Interviewer: The target is an SCP2 domain-containing protein from Agaricomycetes: MSDIKVEGFKSSETLAALATVFEAYSEDQKKAQIKKTNGIFELRVKNAEGKEAIWTIDMKTTGSVYKGGAKSKPNVTILLSDDTFQQLADGKLDGQKAFMTGKLKTKGNMMFATKLDGVLKATKTKAKL

The starting design is a 63-residue minibinder: SDREFREVVRLAERLFRRSKTARGKYIAKAILETAEDVGDNPEMRRELVRIGRSRIRYALAHQ

A model of the two together, with the target as the first chain:
């Protein structure tokens, strides 16, 4: 299932782009990203209309992004608004500040929340090596 | 160290009980949930000690 986009969620466009980037990775690039991140992020996003949607970024087993809740126990479930997600993705807000100011909340391992903005930057940053 | 990890956990438990703000209780709870996930992994324990101390300090300063 690679149908990531959901109407009414700006974040779904970013998540679809992220999915495309990860799908283009070689097996070595996927293994490197999994080793670096080593986490499953379940994202519960609420949009301006009050609707909720869920995506999973699996950088522990599959190196993929999919719509829906985590198929394995996630390291962290992150709850945030669609706007907060986009601020993180755009580099306008870092994950630690978002956590400390209450713009995002976590269940599970909060240390993964500080990795989220780095993971999202894959849509913006070209490979350096 | 194991001693520093246990100290951070104890401080988070105290913060959860004594904080008068939702933010303080939330930060404390997040530290405790993280401690449970990291288990006995020594590298992750060191990271939690570092991050946990910083966040507890922040929470106490913003009571």

How does it sit?

Designer: Every structure and binding effect here is a computed prediction, with nothing measured. The binder's second and third helices cover a hydrophobic target patch of Phe99, Met100, Met110 and Met111. On helix 2, Tyr26, Ile27 and Ala30 meet Phe99, while Glu33, Thr34 and Asp37 form hydrogen bonds along the target's Gly108 to Met110. On helix 3, Glu47, Leu48 and Ile51 surround Met111, and Arg55 and Tyr58 rest on Met100. Throughout, residues numbered above 63 are the target's.

Interviewer: Which direction does binding move with Ile27 to Met and Glu33 to Gln?

Designer: Downward, in the prediction. Gln33 keeps the hydrogen bond to the target's Gly108 backbone, but Met27 loses isoleucine's contact with Phe99. That may be the cost, though the mutations come together. The start remains the running best.

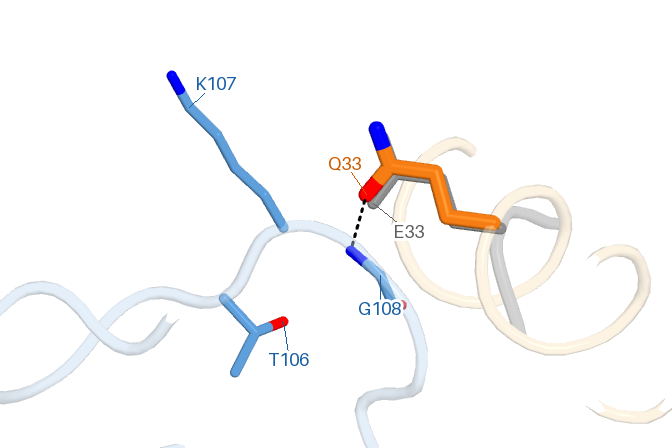
Glu33 to Gln near target Thr106, Lys107 and Gly108, with the old side chain gray, the new one orange and target residues blue. Only one of the repeated predictions is pictured each time, with dashes for its possible hydrogen bonds; a bond that most other predictions lack is treated as absent in the text.

Interviewer: What does Arg50 to Glu do to affinity?

Designer: Leaves predicted affinity about the same, so it isn't kept. Neither side chain has a steady hold on the target, which probably explains why reversing the charge matters little.

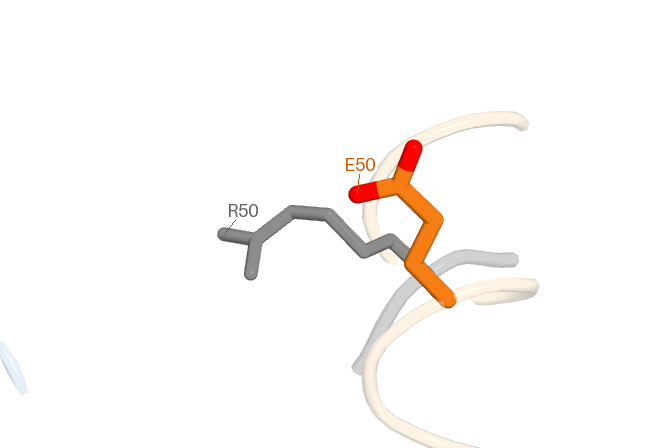
Arg50 to Glu, with no target residue near enough to draw.

Interviewer: Which way does affinity move with Glu33 to Ile and Arg55 to Ser?

Designer: Upward, as modelled, and this candidate becomes the running best. Ile33 lies against Gly108 without the hydrogen bond. Ser55 keeps Met100 but gives up Phe99 and Met110. Meanwhile, binder Ile51 reaches Met110, Met44 meets Met111, and Ser54 hydrogen-bonds to Gln96. Removing the long arginine may let helix 3 settle, but neither mutation can take sole credit.

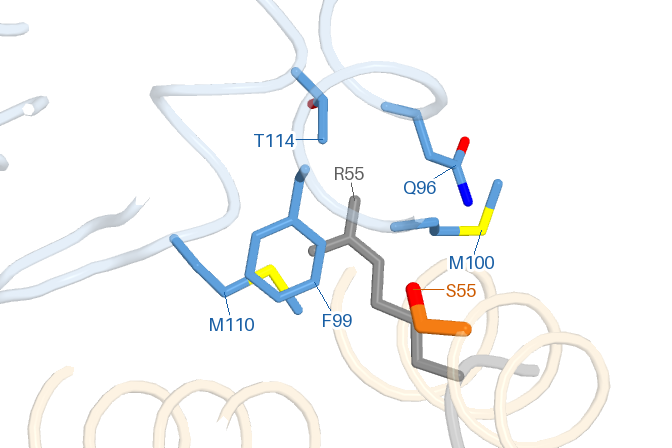
Arg55 to Ser near target Gln96, Phe99, Met100 and Met110.

Interviewer: Where does binding go with Thr34 to Tyr and Ile51 to Met?

Designer: Far downward, in the prediction. Both original residues touch the target's Met110 and Met111. Tyrosine may be too bulky there, but this candidate cannot be placed reliably, so its contacts are unknown.

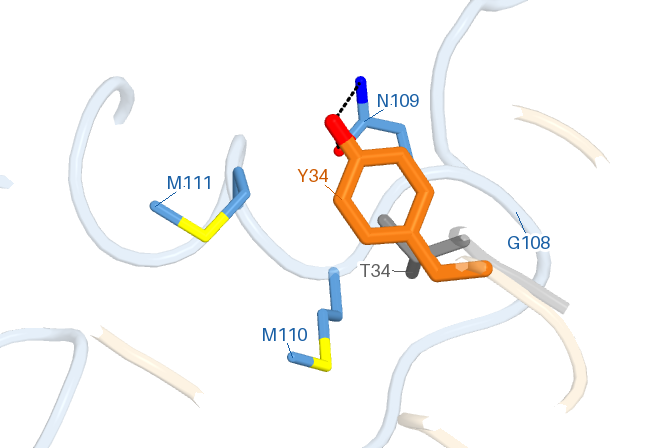
Thr34 to Tyr beside target Gly108 through Met111.

Interviewer: What does Tyr58 to Leu do to affinity?

Designer: Reduces predicted affinity sharply. Leucine still touches the target's Met100, so the contacts don't explain the drop. Perhaps a broad aromatic ring covers methionine better.

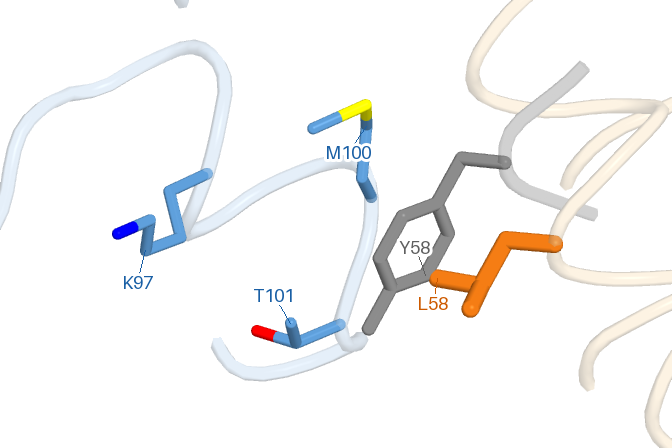
Tyr58 to Leu near target Lys97, Met100 and Thr101.

Interviewer: Which direction does affinity move with Ala30 to Ser?

Designer: Hardly anywhere, as computed. Serine keeps alanine's contacts with the target's Phe99 and Met110, suggesting it is small enough to fit. Ala30 stays.

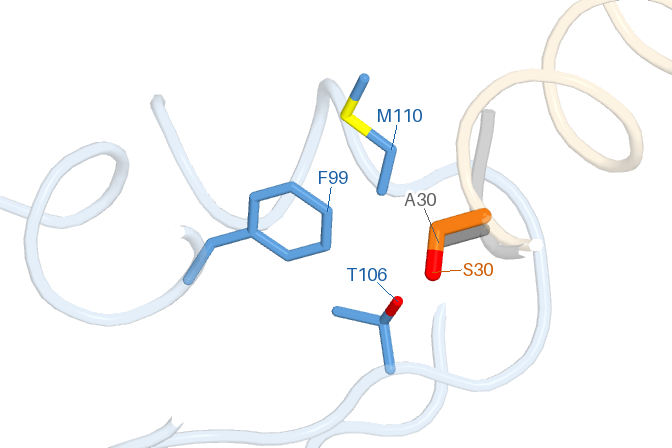
Ala30 to Ser near target Phe99, Thr106 and Met110.

Interviewer: And binding with Arg23 to Leu?

Designer: It stays roughly flat in the prediction. Arginine on helix 2 only grazes the target's Met100 and Thr101. Leucine rests against Thr101, without enough benefit to be kept.

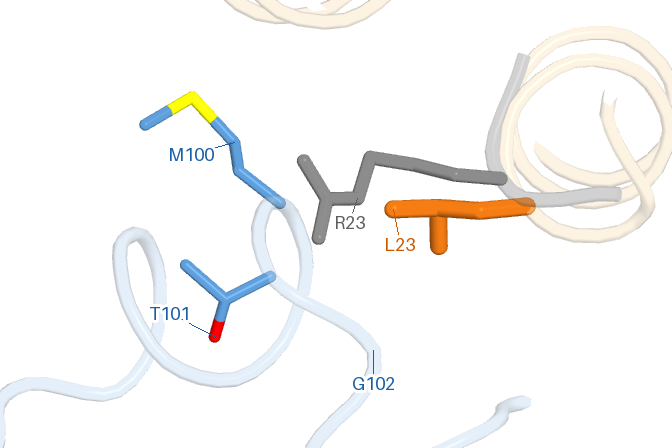
Arg23 to Leu near target Met100, Thr101 and Gly102.

Interviewer: What do Ala30 to Val and Ser55 to Asn do to affinity?

Designer: Reduce it greatly, as modelled. Val30 still meets Phe99 and Met110, and Asn55 adds Phe99 contact and a hydrogen bond to Gln96, but binder Ile27 loses Met100. Branched valine may wedge the surfaces apart, though asparagine could share the blame.

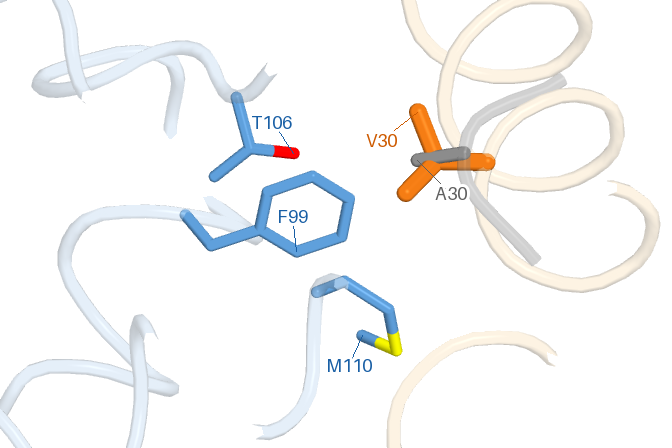
Ala30 to Val near target Phe99, Thr106 and Met110.

Interviewer: Which way does affinity move with Thr34 to Leu and Leu48 to Tyr?

Designer: Steeply downward, in the prediction, and no dependable arrangement emerges. Both original side chains touch the target's Met111, so enlarging them may crowd it.

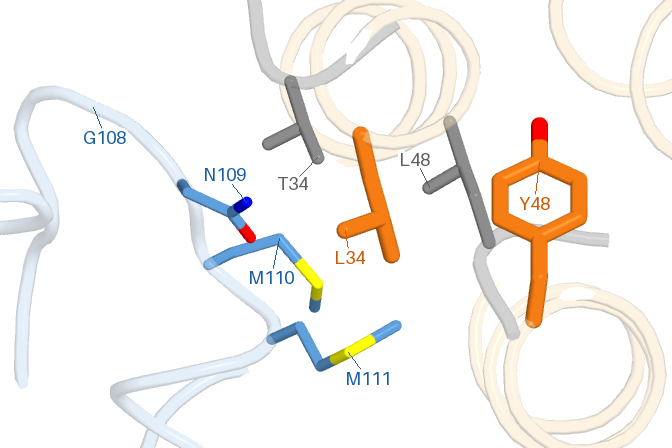
Thr34 to Leu and Leu48 to Tyr beside target Gly108 through Met111.

Interviewer: Which direction does binding move with Thr34 to Ala?

Designer: Nowhere much, as computed, so Thr34 stays. Alanine loses the hydrogen bond to the target's Met110 backbone but still touches Asn109 and Met111. Binder Ile31 picks up Met110 and Val38 picks up Met111, which may compensate.

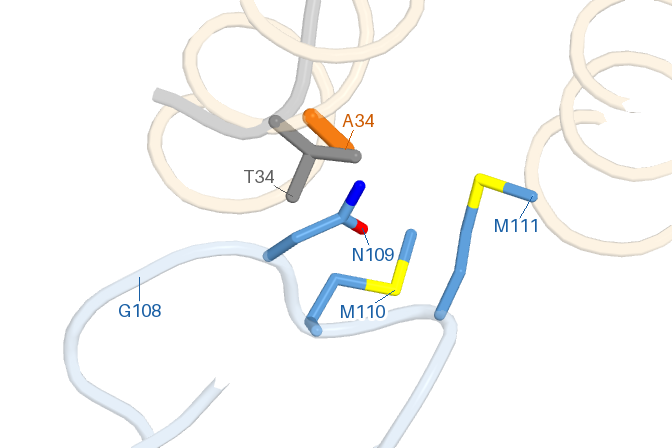
Thr34 to Ala beside target Gly108 through Met111.

Interviewer: What do Ile27 to Leu and Leu48 to Asn do to affinity?

Designer: Cut predicted affinity heavily. Leu27 keeps the same partners, but polar Asn48 only brushes the Met111 that leucine covered. Binder Ser54 also loses its bond to Gln96, and Ser55 leaves Met100. I suspect helix 3 has lost a hydrophobic anchor, although that mutation isn't isolated.

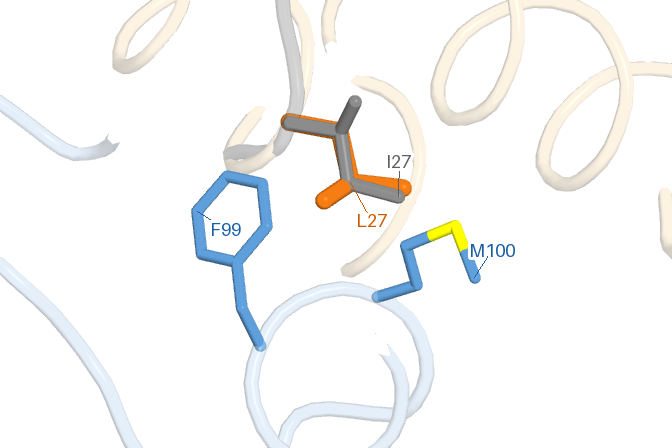
Ile27 to Leu near target Phe99 and Met100.

Interviewer: Where does affinity go with Ile51 to Trp and Ser54 to Phe?

Designer: Far downward, as modelled. Trp51 reaches beyond Met110 and Met111 to Gln96, Phe99 and Thr114, yet Phe54 cannot keep serine's hydrogen bond to Gln96, and Ser55 loses Met100. The large rings may touch more while propping the helix away.

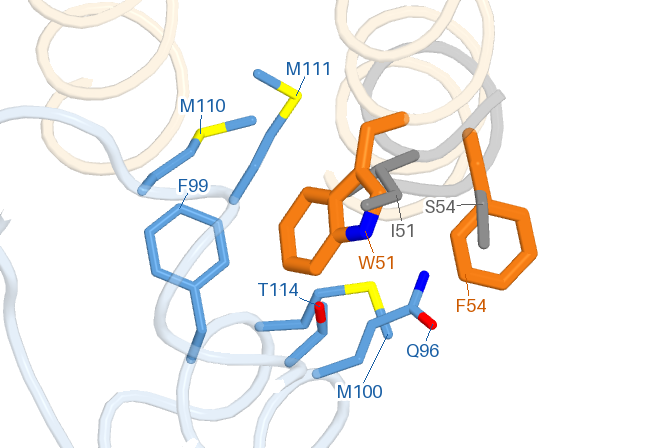
Ile51 to Trp and Ser54 to Phe near target Gln96, Phe99, Met100, Met110 and Met111.

Interviewer: Which way does binding move with Tyr26 to Glu and Thr34 to Leu?

Designer: Sharply downward, in the prediction. Glu26 loses the ring's contacts with Phe99 and Lys105. Leu34 keeps only Met111, from which binder Leu48 and Ile51 now separate. Lost aromatic packing and crowding could both contribute.

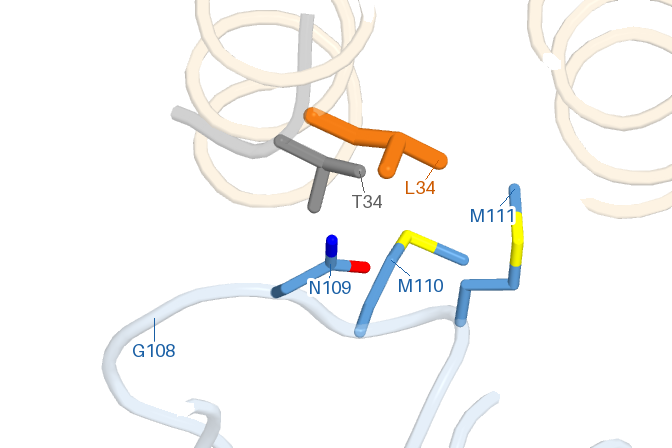
Thr34 to Leu beside target Gly108 through Met111.

Interviewer: What do Leu48 to Ser and Ser54 to Tyr do to affinity?

Designer: Reduce computed affinity by a lot. Ser48 scarcely reaches the target's Met111, while Tyr54 lies against Gln96 and Met100 without serine's hydrogen bond. Either loss could matter.

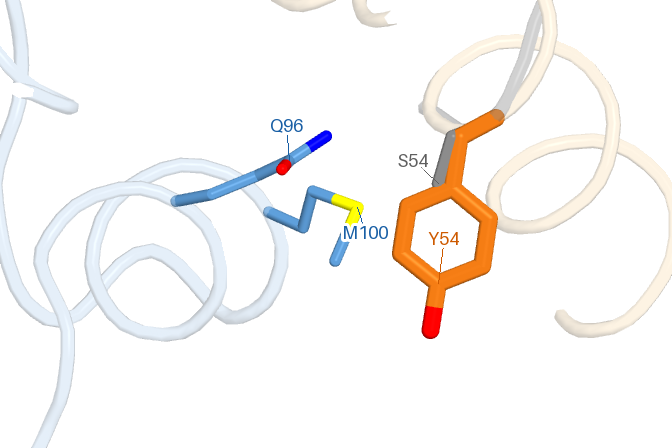
Ser54 to Tyr near target Gln96 and Met100.

Interviewer: Which direction does affinity move with Arg23 to Asn?

Designer: Upward, in the prediction, making this the running best. Where arginine only skims the target, asparagine hydrogen-bonds to the Met100 backbone. Since leucine made little difference here, the gain plausibly comes from a short, well-placed amide more than from removing the charge.

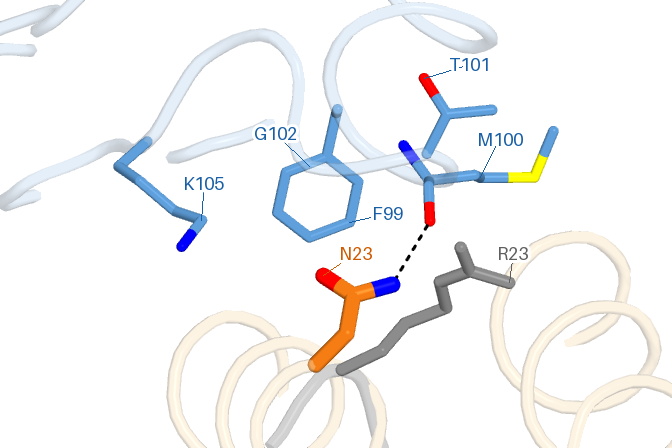
Arg23 to Asn near target Phe99, Met100, Thr101 and Gly102.

Interviewer: Where does binding go with Asn23 to Gly and Asp37 to Leu?

Designer: Far downward, as modelled, and the binder shifts on the target. Gly23 loses the bond to Met100, and Leu37 trades a hydrogen bond with Asn109 for contact with Gly108. Those polar links may hold opposite ends of helix 2 in place.

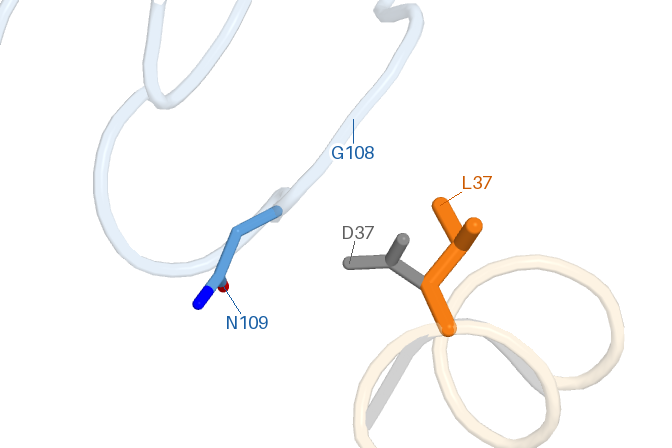
Asp37 to Leu near target Gly108 and Asn109, with the old binder overlaid on the new pose.

Interviewer: What do Glu43 to Asp and Ser54 to Glu do to affinity?

Designer: Leave predicted affinity about level, so neither is kept. Position 43 has no stable target contact either way. Glu54 preserves the hydrogen bond to Gln96 and also touches Met100.

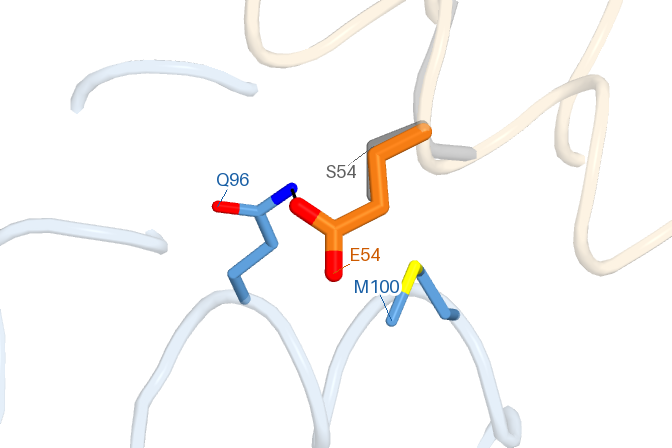
Ser54 to Glu near target Gln96 and Met100.

Interviewer: Which way does affinity move with Ser54 to Arg?

Designer: It essentially stays put, as computed, and Ser54 remains. Arginine also bonds to Gln96 and touches Met100. Glutamine can both donate and accept hydrogen bonds, which may be why either charge is tolerated.

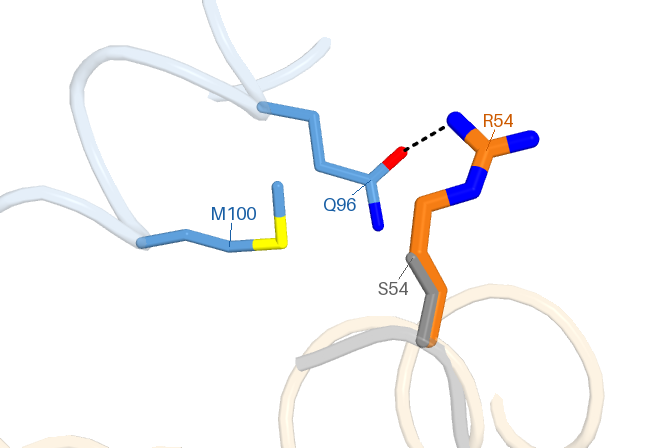
Ser54 to Arg near target Gln96 and Met100.

Interviewer: Which direction does binding move with Ile27 to Phe and Ala30 to Ile?

Designer: Far downward, in the prediction, with no trustworthy placement. Both original residues sit against the target's Phe99, where there may be no room for the added bulk.

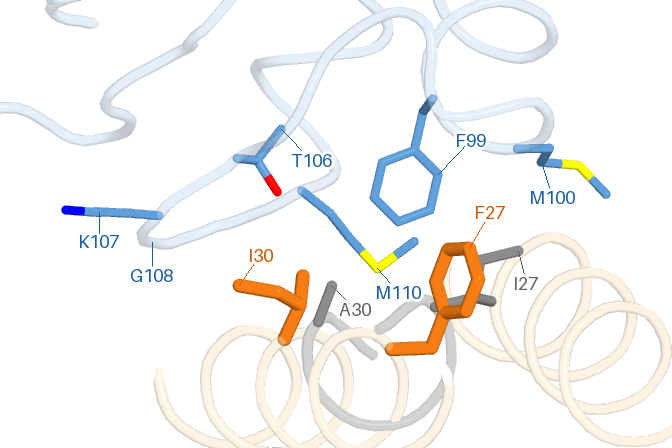
Ile27 to Phe and Ala30 to Ile near target Phe99, Met100, Thr106 and Met110.

Interviewer: Which design is best overall?

Designer: The one carrying Arg23 to Asn, Glu33 to Ile and Arg55 to Ser: SDREFREVVRLAERLFRRSKTANGKYIAKAILITAEDVGDNPEMRRELVRIGRSSIRYALAHQ

Its predicted binding is far better than the start's, and its interface is modelled with confidence.

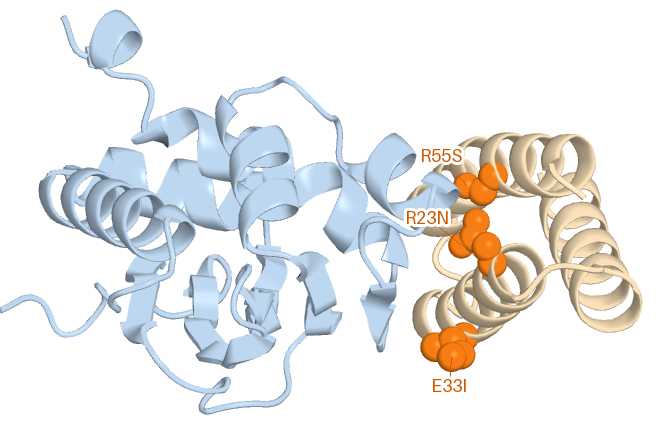
The final complex, with the target pale blue, the binder pale orange and side chains changed from the start as orange spheres.

Interviewer: What does this target want from a binder?

Designer: The predictions favor closely fitted hydrophobic cover for its Phe99, Met100, Met110 and Met111. On the binder, that means Tyr26 and Ile27 against Phe99, a small residue at 30, Leu48 and Ile51 around Met111, and tyrosine over leucine at 58. Ile33 and Ser55 are favored as a pair.

Around that core, they favor hydrogen bonds: Asn23 to the Met100 backbone, Asp37 to Asn109, and a polar residue at 54 to Gln96. Position 34 accepts threonine or alanine.

They disfavor extra bulk at 30 and 34, large rings at 27, 48, 51 and 54, and small polar residues at 48, though those warnings all rest on paired mutations. Fit appears to matter more than touching additional target residues.